The site on ACR, a protein from Thermaceae, posed two chemical problems at once. An N-terminal helix rich in leucine and phenylalanine presented exposed hydrocarbon, while nearby loops mixed aromatic side chains with polar backbone. The starting design, a 91-residue minibinder, met the first with its helices and the second with its C-terminal tail. All structures and binding outcomes here were predicted, and none was measured experimentally.

Target sequence: MRPLALFLLGLFALAQGVSFPKSTLYVEGGGKRYPLRVEVADTPERQAQGLMFRKALGEDEGMVFLFPAPTAGGFWMKNTLIPLSIAFFDRQGVILRILDMEPCKADPCPVYYPGVVYQGALEVNRGWFARRGLTPGARVGGEALKLWPR

Starting binder sequence: DERKEKLKIFKELLEEILNAKNKKEAKKILDELKEVYDELLKNAPESLKEEAYEVFSEIAALDFDEMKEIIDEVADEMTDMYSGKGRRFVQ

This is the structural model for those sequences.
């Protein structure tokens, strides 16, 4: 996609009025808790937009996706402009899989599937989990999980 | 709702540009589109407003055929994004 077209699309997507609740999370592993400030994608509309067109995340910022039922769905990186790590977790907050995802500006763009059933996902800057020694079995918790849809 | 109405207006303006007979006609519609963006971005950071101004200025300076190619690409991508194919999360 040409830069002008991409920018015009991104402006419209941001202007569509999809807003995200802001809250807090932590990821716990190795006896330590690592706090995050997150935007919450708890509705289909928020989940569809995700972090599309974002130019940056702060080091301890992210987006948490909360699904009303277990899913095996994937994450498409089209129009996601920053490199991400994603942790897929169950209803108890246990991380089941962590993947790194590459930015993608033009088709074809991959969909990343975790290969497991999960009910939440946490997106952060690429390497955030690795830099903290966080691996599957770590636990997501905090205020943001109160927004989990039924 | 208001979101669906904004999307409809945006799509209509894109189609009007694509159906314009000449650059003069297309530029008038592009100005209408810019006014929609100005209103949508009224509370946005100044740096984003400046980027928007620059993008619209660049599009307006294009040859008529190039302008329509950009607008056609946006329209195609919007159709994909809002038809269920343009979702970050995919069932």
């Amino acid at each position: 996609m040409r830069p002008l077209a991409l920018f015009l699309l991104g402006l419209f997507a941001l202007a569509q009025g999809v807003s995200f609740p802001k809250s807090t999370l932590y990821v716990e592993g190795g006896g330590k808790r690592y706090p995050l400030r997150v935007e919450v994608a708890d509705t289909p509309e928020r989940q569809a937009q995700g972090l599309m067109f974002r130019k940056a995340l702060g080091e301890d910022e992210g987006m948490v996706f909360l699904f009303p039922a277990p899913t095996a769905g994937g994450f498409w990186m089209k129009n996601t402009l920053i490199p991400l790590s994603i942790a897929f977790f169950d209803r108890q907050g246990v991380i089941l899989r962590i993947l790194d995802m590459e930015p993608c500006k033009a088709d074809p763009c991959p969909v990343y599937y975790p290969g497991v059933v999960y009910q939440g996902a946490l997106e952060v800057n690429r390497g955030w989990f690795a830099r903290r020694g966080l691996t599957p079995g770590a636990r997501v918790g905090g205020e943001a999980l109160k927004l989990w849809p039924r | 709702d208001e979101r669906k109405e904004k999307l409809k207006i945006f799509k209509e303006l894109l189609e009007e540009i694509l159906n314009a007979k000449n650059k003069k006609e297309a530029k008038k519609i592009l100005d209408e589109l810019k006014e929609v963006y100005d209103e949508l971005l009224k509370n946005a950071p100044e740096s984003l407003k400046e980027e928007a101004y620059e993008v619209f200025s660049e599009i307006a300076a294009l040859d008529f055929d190039e302008m329509k190619e950009i607008i056609d690409e946006v329209a195609d991508e919007m159709t994909d994004m809002y038809s269920g194919k343009g979702r970050r999360f995919v069932q």

The first mutant carried Arg3→Met in binder helix 1, where the arginine formed a salt bridge with target Glu45. Computed binding went down, and the starting design was kept. The mutant could not be placed on the target with confidence. Methionine has no charge, so losing the ion pair may have contributed.

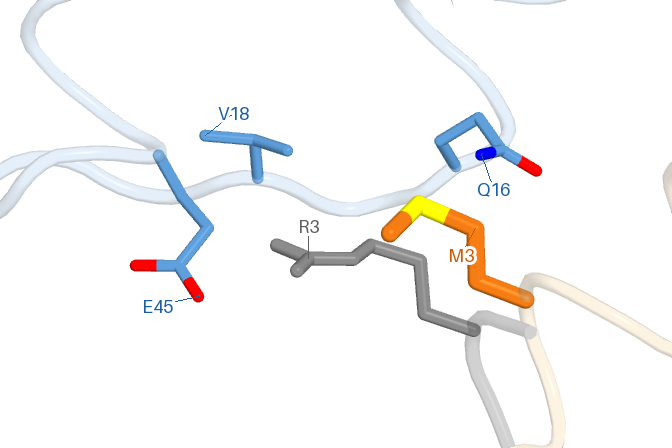
Arg3→Met near target Gln16, Val18 and Glu45, with the old side chain in gray, the new one in orange and target residues in blue. Each close-up shows one of several predicted models, with close polar atoms joined by dashes; the text counts only contacts that most of the models share.

Met78→Val and Tyr82→Met were made together in helix 4. Met78 had rested on target Leu9 and Phe12, and Tyr82 on Phe12. Computed binding rose sharply, making this the best design so far. Both new side chains touched Phe12, and further contacts appeared, including binder Leu41 with target Leu14 and a hydrogen bond from binder Arg3 to the backbone of target Ala15. Less bulk around Phe12 may have let the helices settle more closely, although neither substitution could be credited alone.

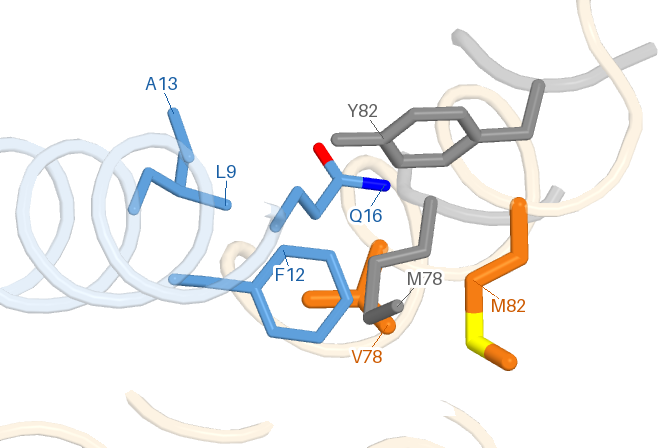
Met78→Val and Tyr82→Met with target Leu9, Phe12, Ala13 and Gln16.

In the tail, Gly86→Leu replaced a residue that only grazed target Ala48, Met52 and Trp76. Computed binding was essentially unchanged, and the glycine stayed. The leucine lay against Trp76, and binder Arg88 gained a hydrogen bond to target Thr80. There was evidently room for a side chain, but the added contacts brought no net benefit.

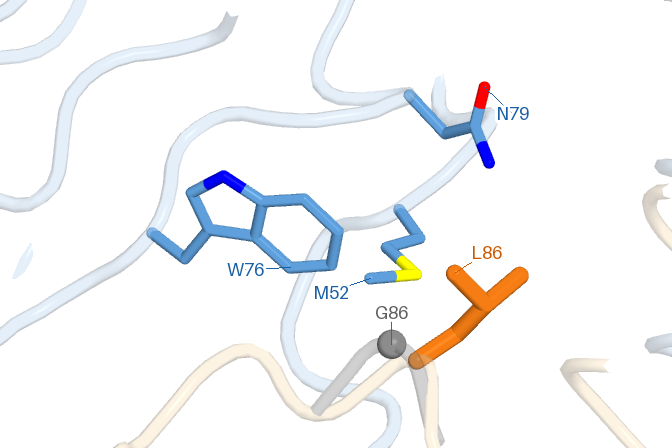
Gly86→Leu beside target Met52, Trp76 and Asn79.

Ile70→Glu altered a helix 4 residue that touched target Arg2, Leu4 and Ala5. Compared with the best design so far, computed binding fell steeply. The glutamate formed a salt bridge with Arg2 and a hydrogen bond to the Ala5 backbone, but binder Glu73 lost its own salt bridge to Arg2, and binder Glu69 stopped packing against that arginine. The new acid probably competed for a charge that was already paired, while removing useful nonpolar surface.

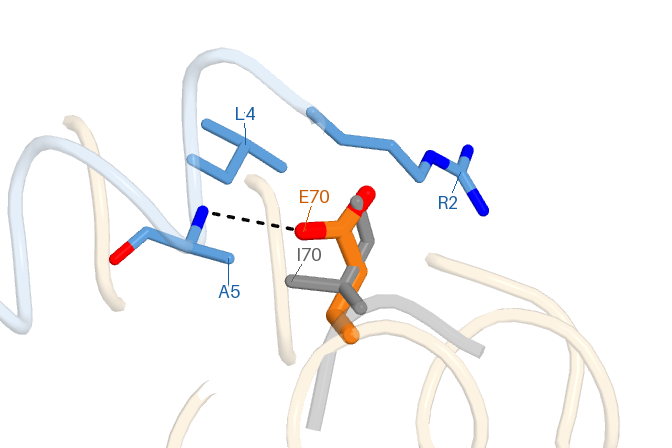
Ile70→Glu with target Arg2, Leu4 and Ala5.

Val78→Ala shortened a helix 4 side chain that lay on target Phe12. Computed binding went down, so the valine was retained. Alanine still reached Phe12, but binder Leu41 lost contact with target Leu14. A single methyl group probably filled this space too sparsely to support the surrounding packing.

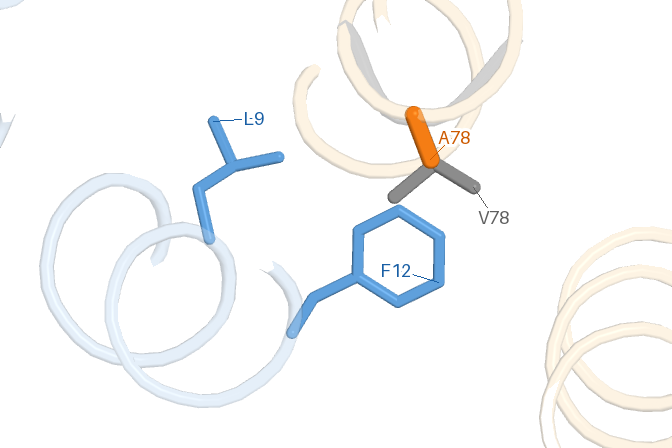
Val78→Ala next to target Leu9 and Phe12.

The next mutant carried Ile71→Asp, at a helix 4 position that made only glancing contact with target Leu8. A large drop in computed binding followed, and the mutant was set aside. No reliable bound arrangement emerged. So marginal a contact hardly explained the loss; the isoleucine may have supported the binder's own core, where a charged aspartate would be costly.

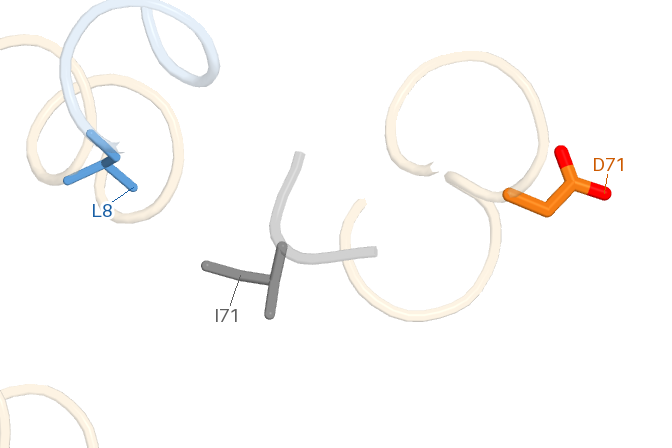
Ile71→Asp near target Leu8, with the mutant laid onto the earlier design's pose.

Leu48→Met in helix 3 was combined with Arg87→Gln in the tail. The leucine had touched target Phe7 and Leu11, and the arginine target Ala48. Computed binding went down markedly, and neither substitution was kept. Glutamine preserved the Ala48 contact, whereas methionine touched Leu11 and Leu14 but no longer Phe7. Poorer coverage of that ring was a plausible cause, though the pair left the responsibility uncertain.

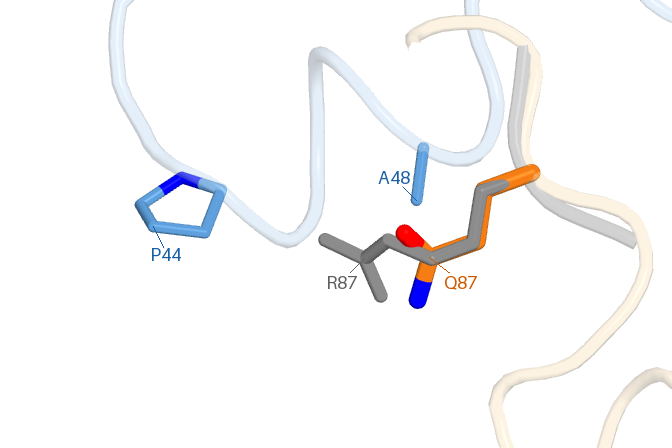
Arg87→Gln with target Pro44 and Ala48.

Tyr37→Ile changed a helix 2 residue that leaned on target Leu8 and Leu11 and hydrogen-bonded to the Leu8 backbone. Computed binding went up by a wide margin, and this mutant became the best design so far. Isoleucine touched only Leu11. Elsewhere, binder Phe10 reached target Leu8 and binder Met81 reached target Leu9, while binder Ile59 and Val74 lost contact with Leu8 and Leu9, respectively. A compact aliphatic group may have fitted the greasy helix better than a phenol, even at the price of a hydrogen bond.

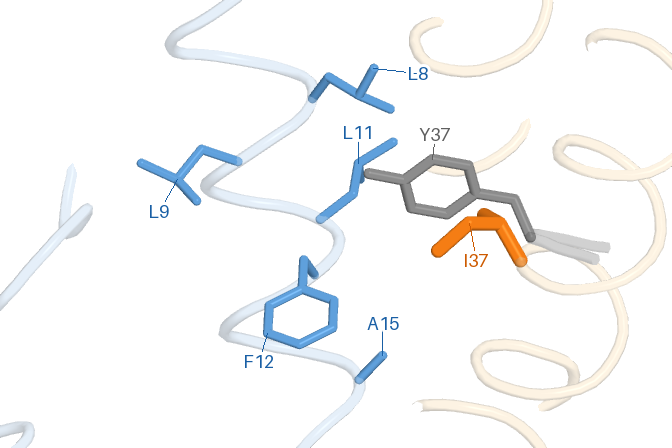
Tyr37→Ile with target Leu8, Leu9, Leu11, Phe12 and Ala15.

Val74→Glu was made in helix 4, where the valine sat against target Ala5 and Leu8. Computed binding dropped far below that of the best design so far. The position of the mutant on the target became uncertain. A carboxylate pressed against these nonpolar residues would have to shed water with little compensation, which probably accounted for the loss.

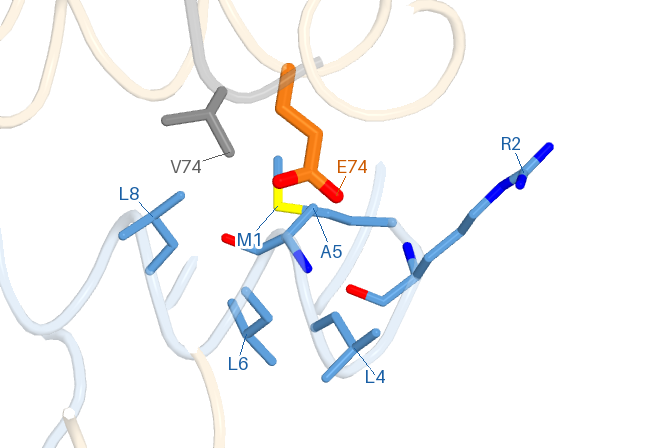
Val74→Glu, laid onto the earlier design's pose, with target Met1, Arg2, Leu4, Ala5, Leu6 and Leu8.

Another mutant paired Phe56→Tyr in helix 3 with Gln91→Arg at the C-terminus. Phe56 had contacted target Leu8, and Gln91 had hydrogen-bonded to target Thr71. The pair lowered computed binding greatly and was discarded. Tyrosine made no consistent contact with the target, and arginine merely brushed Thr71 and Gly73. Either the added polarity near Leu8 or the missing hydrogen bond could have been responsible.

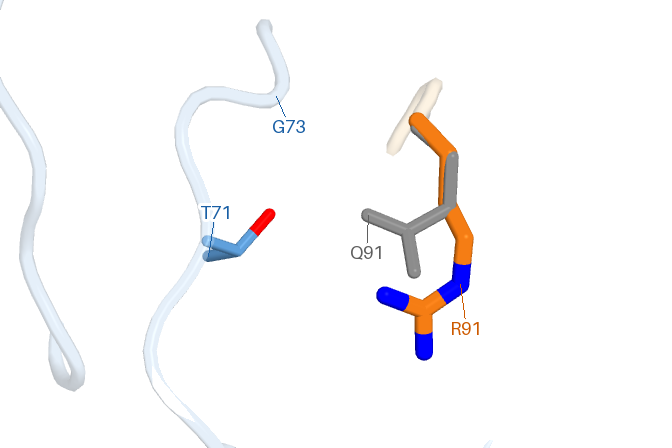
Gln91→Arg beside target Thr71 and Gly73.

Lys11→Ala affected a helix 1 residue with no lasting contact with the target. Computed binding held level, and the lysine remained. Alanine likewise stayed clear of the target, as expected for a position outside the interface.

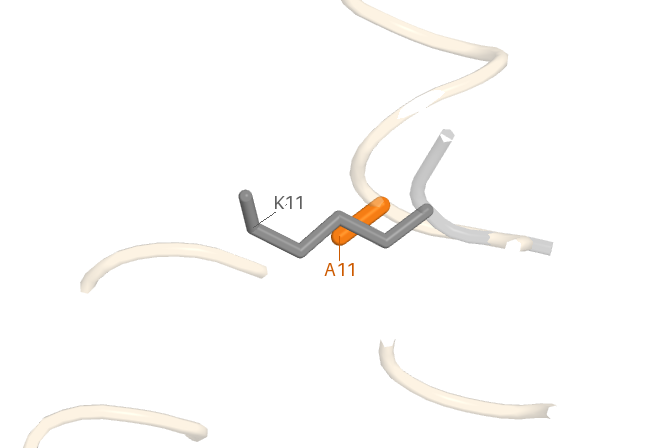
Lys11→Ala, with no target residue close enough to be drawn.

Arg88→Leu replaced a tail residue that made main-chain hydrogen bonds with target Ala48 and Trp76, lay against Ala48, Gln49 and Met52, and formed a salt bridge with Glu123. Its side chain also hydrogen-bonded to the Trp76 backbone. Computed binding went down heavily, so the arginine was kept. Leucine moved onto target Phe67 and Phe75, while binder Phe89 left target Phe67, Thr71 and Gly73 and met Val111. The arginine's polar network had apparently held the tail in register, which hydrophobic contact could not do.

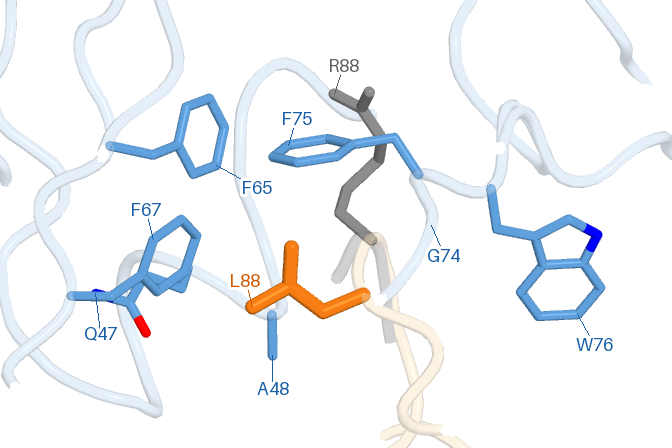
Arg88→Leu among target Gln47, Ala48, Phe65, Phe67, Gly74, Phe75 and Trp76.

The adjacent substitution, Arg87→Ala, truncated a side chain that touched target Ala48. There was no appreciable movement in computed binding, and the best design so far stood. Alanine maintained the contact, suggesting that the charge was dispensable. This also pointed to Leu48→Met as the likelier cause of the earlier loss with Arg87→Gln, although neither was tested alone.

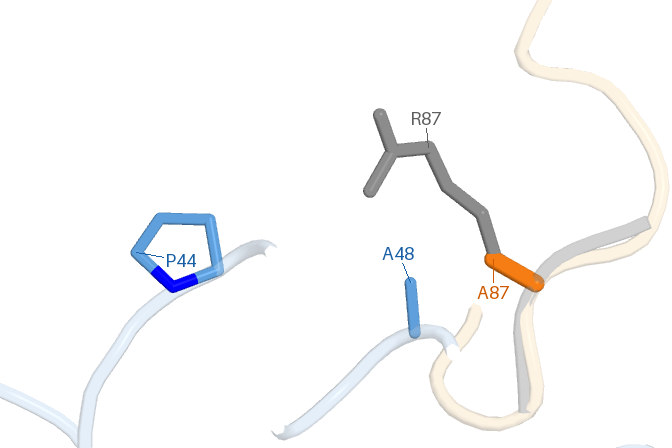
Arg87→Ala near target Pro44 and Ala48.

Phe56→Gln removed the helix 3 ring that rested on target Leu8. Computed binding declined, and the phenylalanine was retained. Glutamine found no stable partner on the target. Binder Val55 and Glu58 picked up target Pro3, but binder Leu41 lost target Leu14 and Ala15, and binder Arg3 lost its hydrogen bond to Ala15. Since tyrosine had also failed to hold Leu8, this position seemed to need a fully nonpolar side chain.

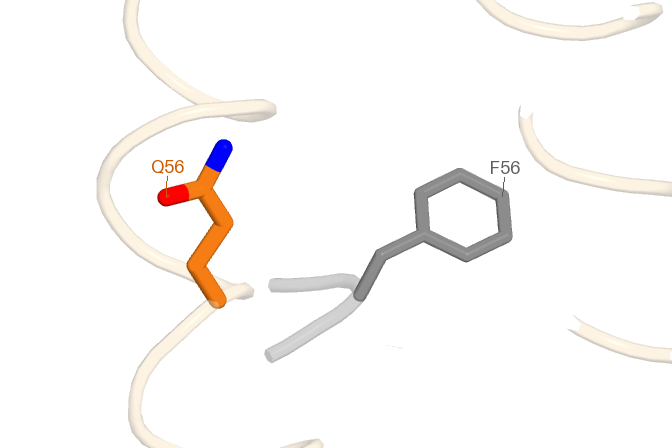
Phe56→Gln, with the old binder laid onto the new pose and no target residue near enough to be drawn.

Gly86→Ser changed the tail glycine that lightly touched target Ala48, Met52 and Trp76. Computed binding went up, and the mutant took over as the best design so far. Serine itself only skimmed those residues and Asn79. Among other shifts, binder Glu77 gained a hydrogen bond to target Asn79 and no longer lay close to the like-charged target Asp107, while binder Met81 exchanged target Leu9 for Phe53. The benefit was probably indirect. Because leucine had been neutral here, a small polar residue may have mattered more than simply removing glycine.

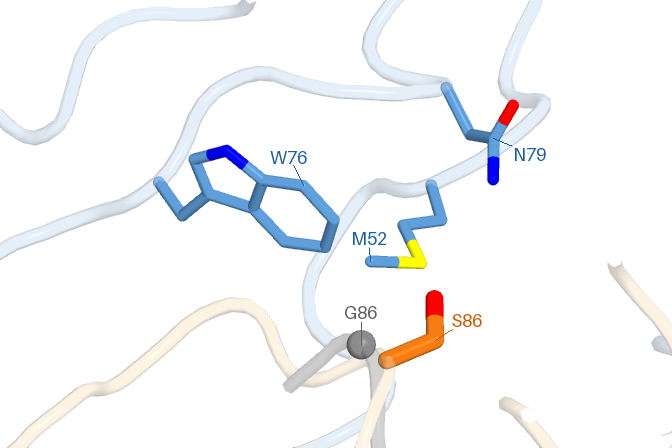
Gly86→Ser with target Met52, Trp76 and Asn79.

Phe10→Ser in helix 1 was made together with Leu41→Asn in helix 2. Phe10 had touched target Phe12, and Leu41 target Leu11, Leu14 and Ala15. Computed binding stayed about where it was, and the pair was not adopted. Serine still touched Phe12, and asparagine hydrogen-bonded to the backbone of Leu11 and Ala15. Binder Leu14, Leu33 and Ile37 moved onto target Phe12, although some packing elsewhere was lost. The new bonds and repacking may have offset the smaller nonpolar surface.

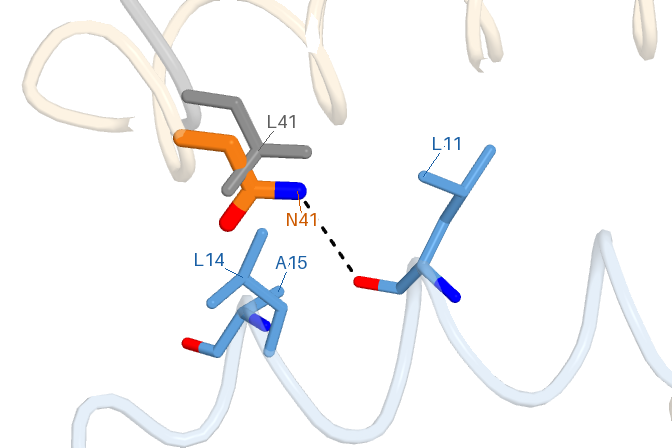
Leu41→Asn with target Leu11, Leu14 and Ala15.

The best design overall carried Tyr37→Ile, Met78→Val, Tyr82→Met and Gly86→Ser. Its computed binding was far above that of the starting design, and its interface was predicted with confidence.

Final binder sequence: DERKEKLKIFKELLEEILNAKNKKEAKKILDELKEVIDELLKNAPESLKEEAYEVFSEIAALDFDEMKEIIDEVADEVTDMMSGKSRRFVQ

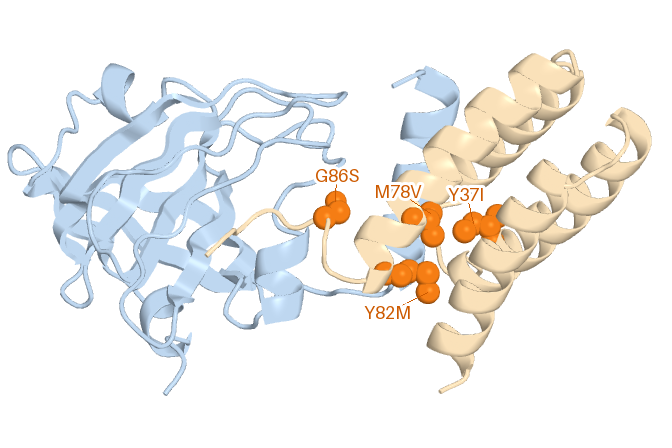
The final complex, with the target in pale blue, the binder in pale orange and side chains that differ from the start as orange spheres.

Along the target's N-terminal helix, the predictions favored well-fitted nonpolar side chains: binder Ile70 and Val74 over target Leu4, Ala5 and Leu8, binder Phe56 on Leu8, and binder Ile37 and probably Leu48 around Leu11. At target Phe12 they favored the binder's Val78 and Met82 as a pair, with alanine apparently too small at position 78. Charge fitted at the edges, where binder Glu69 and Glu73 paired with target Arg2, and arginine was preferred to methionine at binder position 3. In the tail, the predictions favored Arg88 for target Glu123 and the nearby backbone, with Phe89 on the aromatic patch and a small polar residue at position 86. Binder positions 11 and 87 tolerated alanine. The changes to avoid were acids at binder positions 70, 71 and 74, polar groups at 56, and a hydrophobic replacement for Arg88.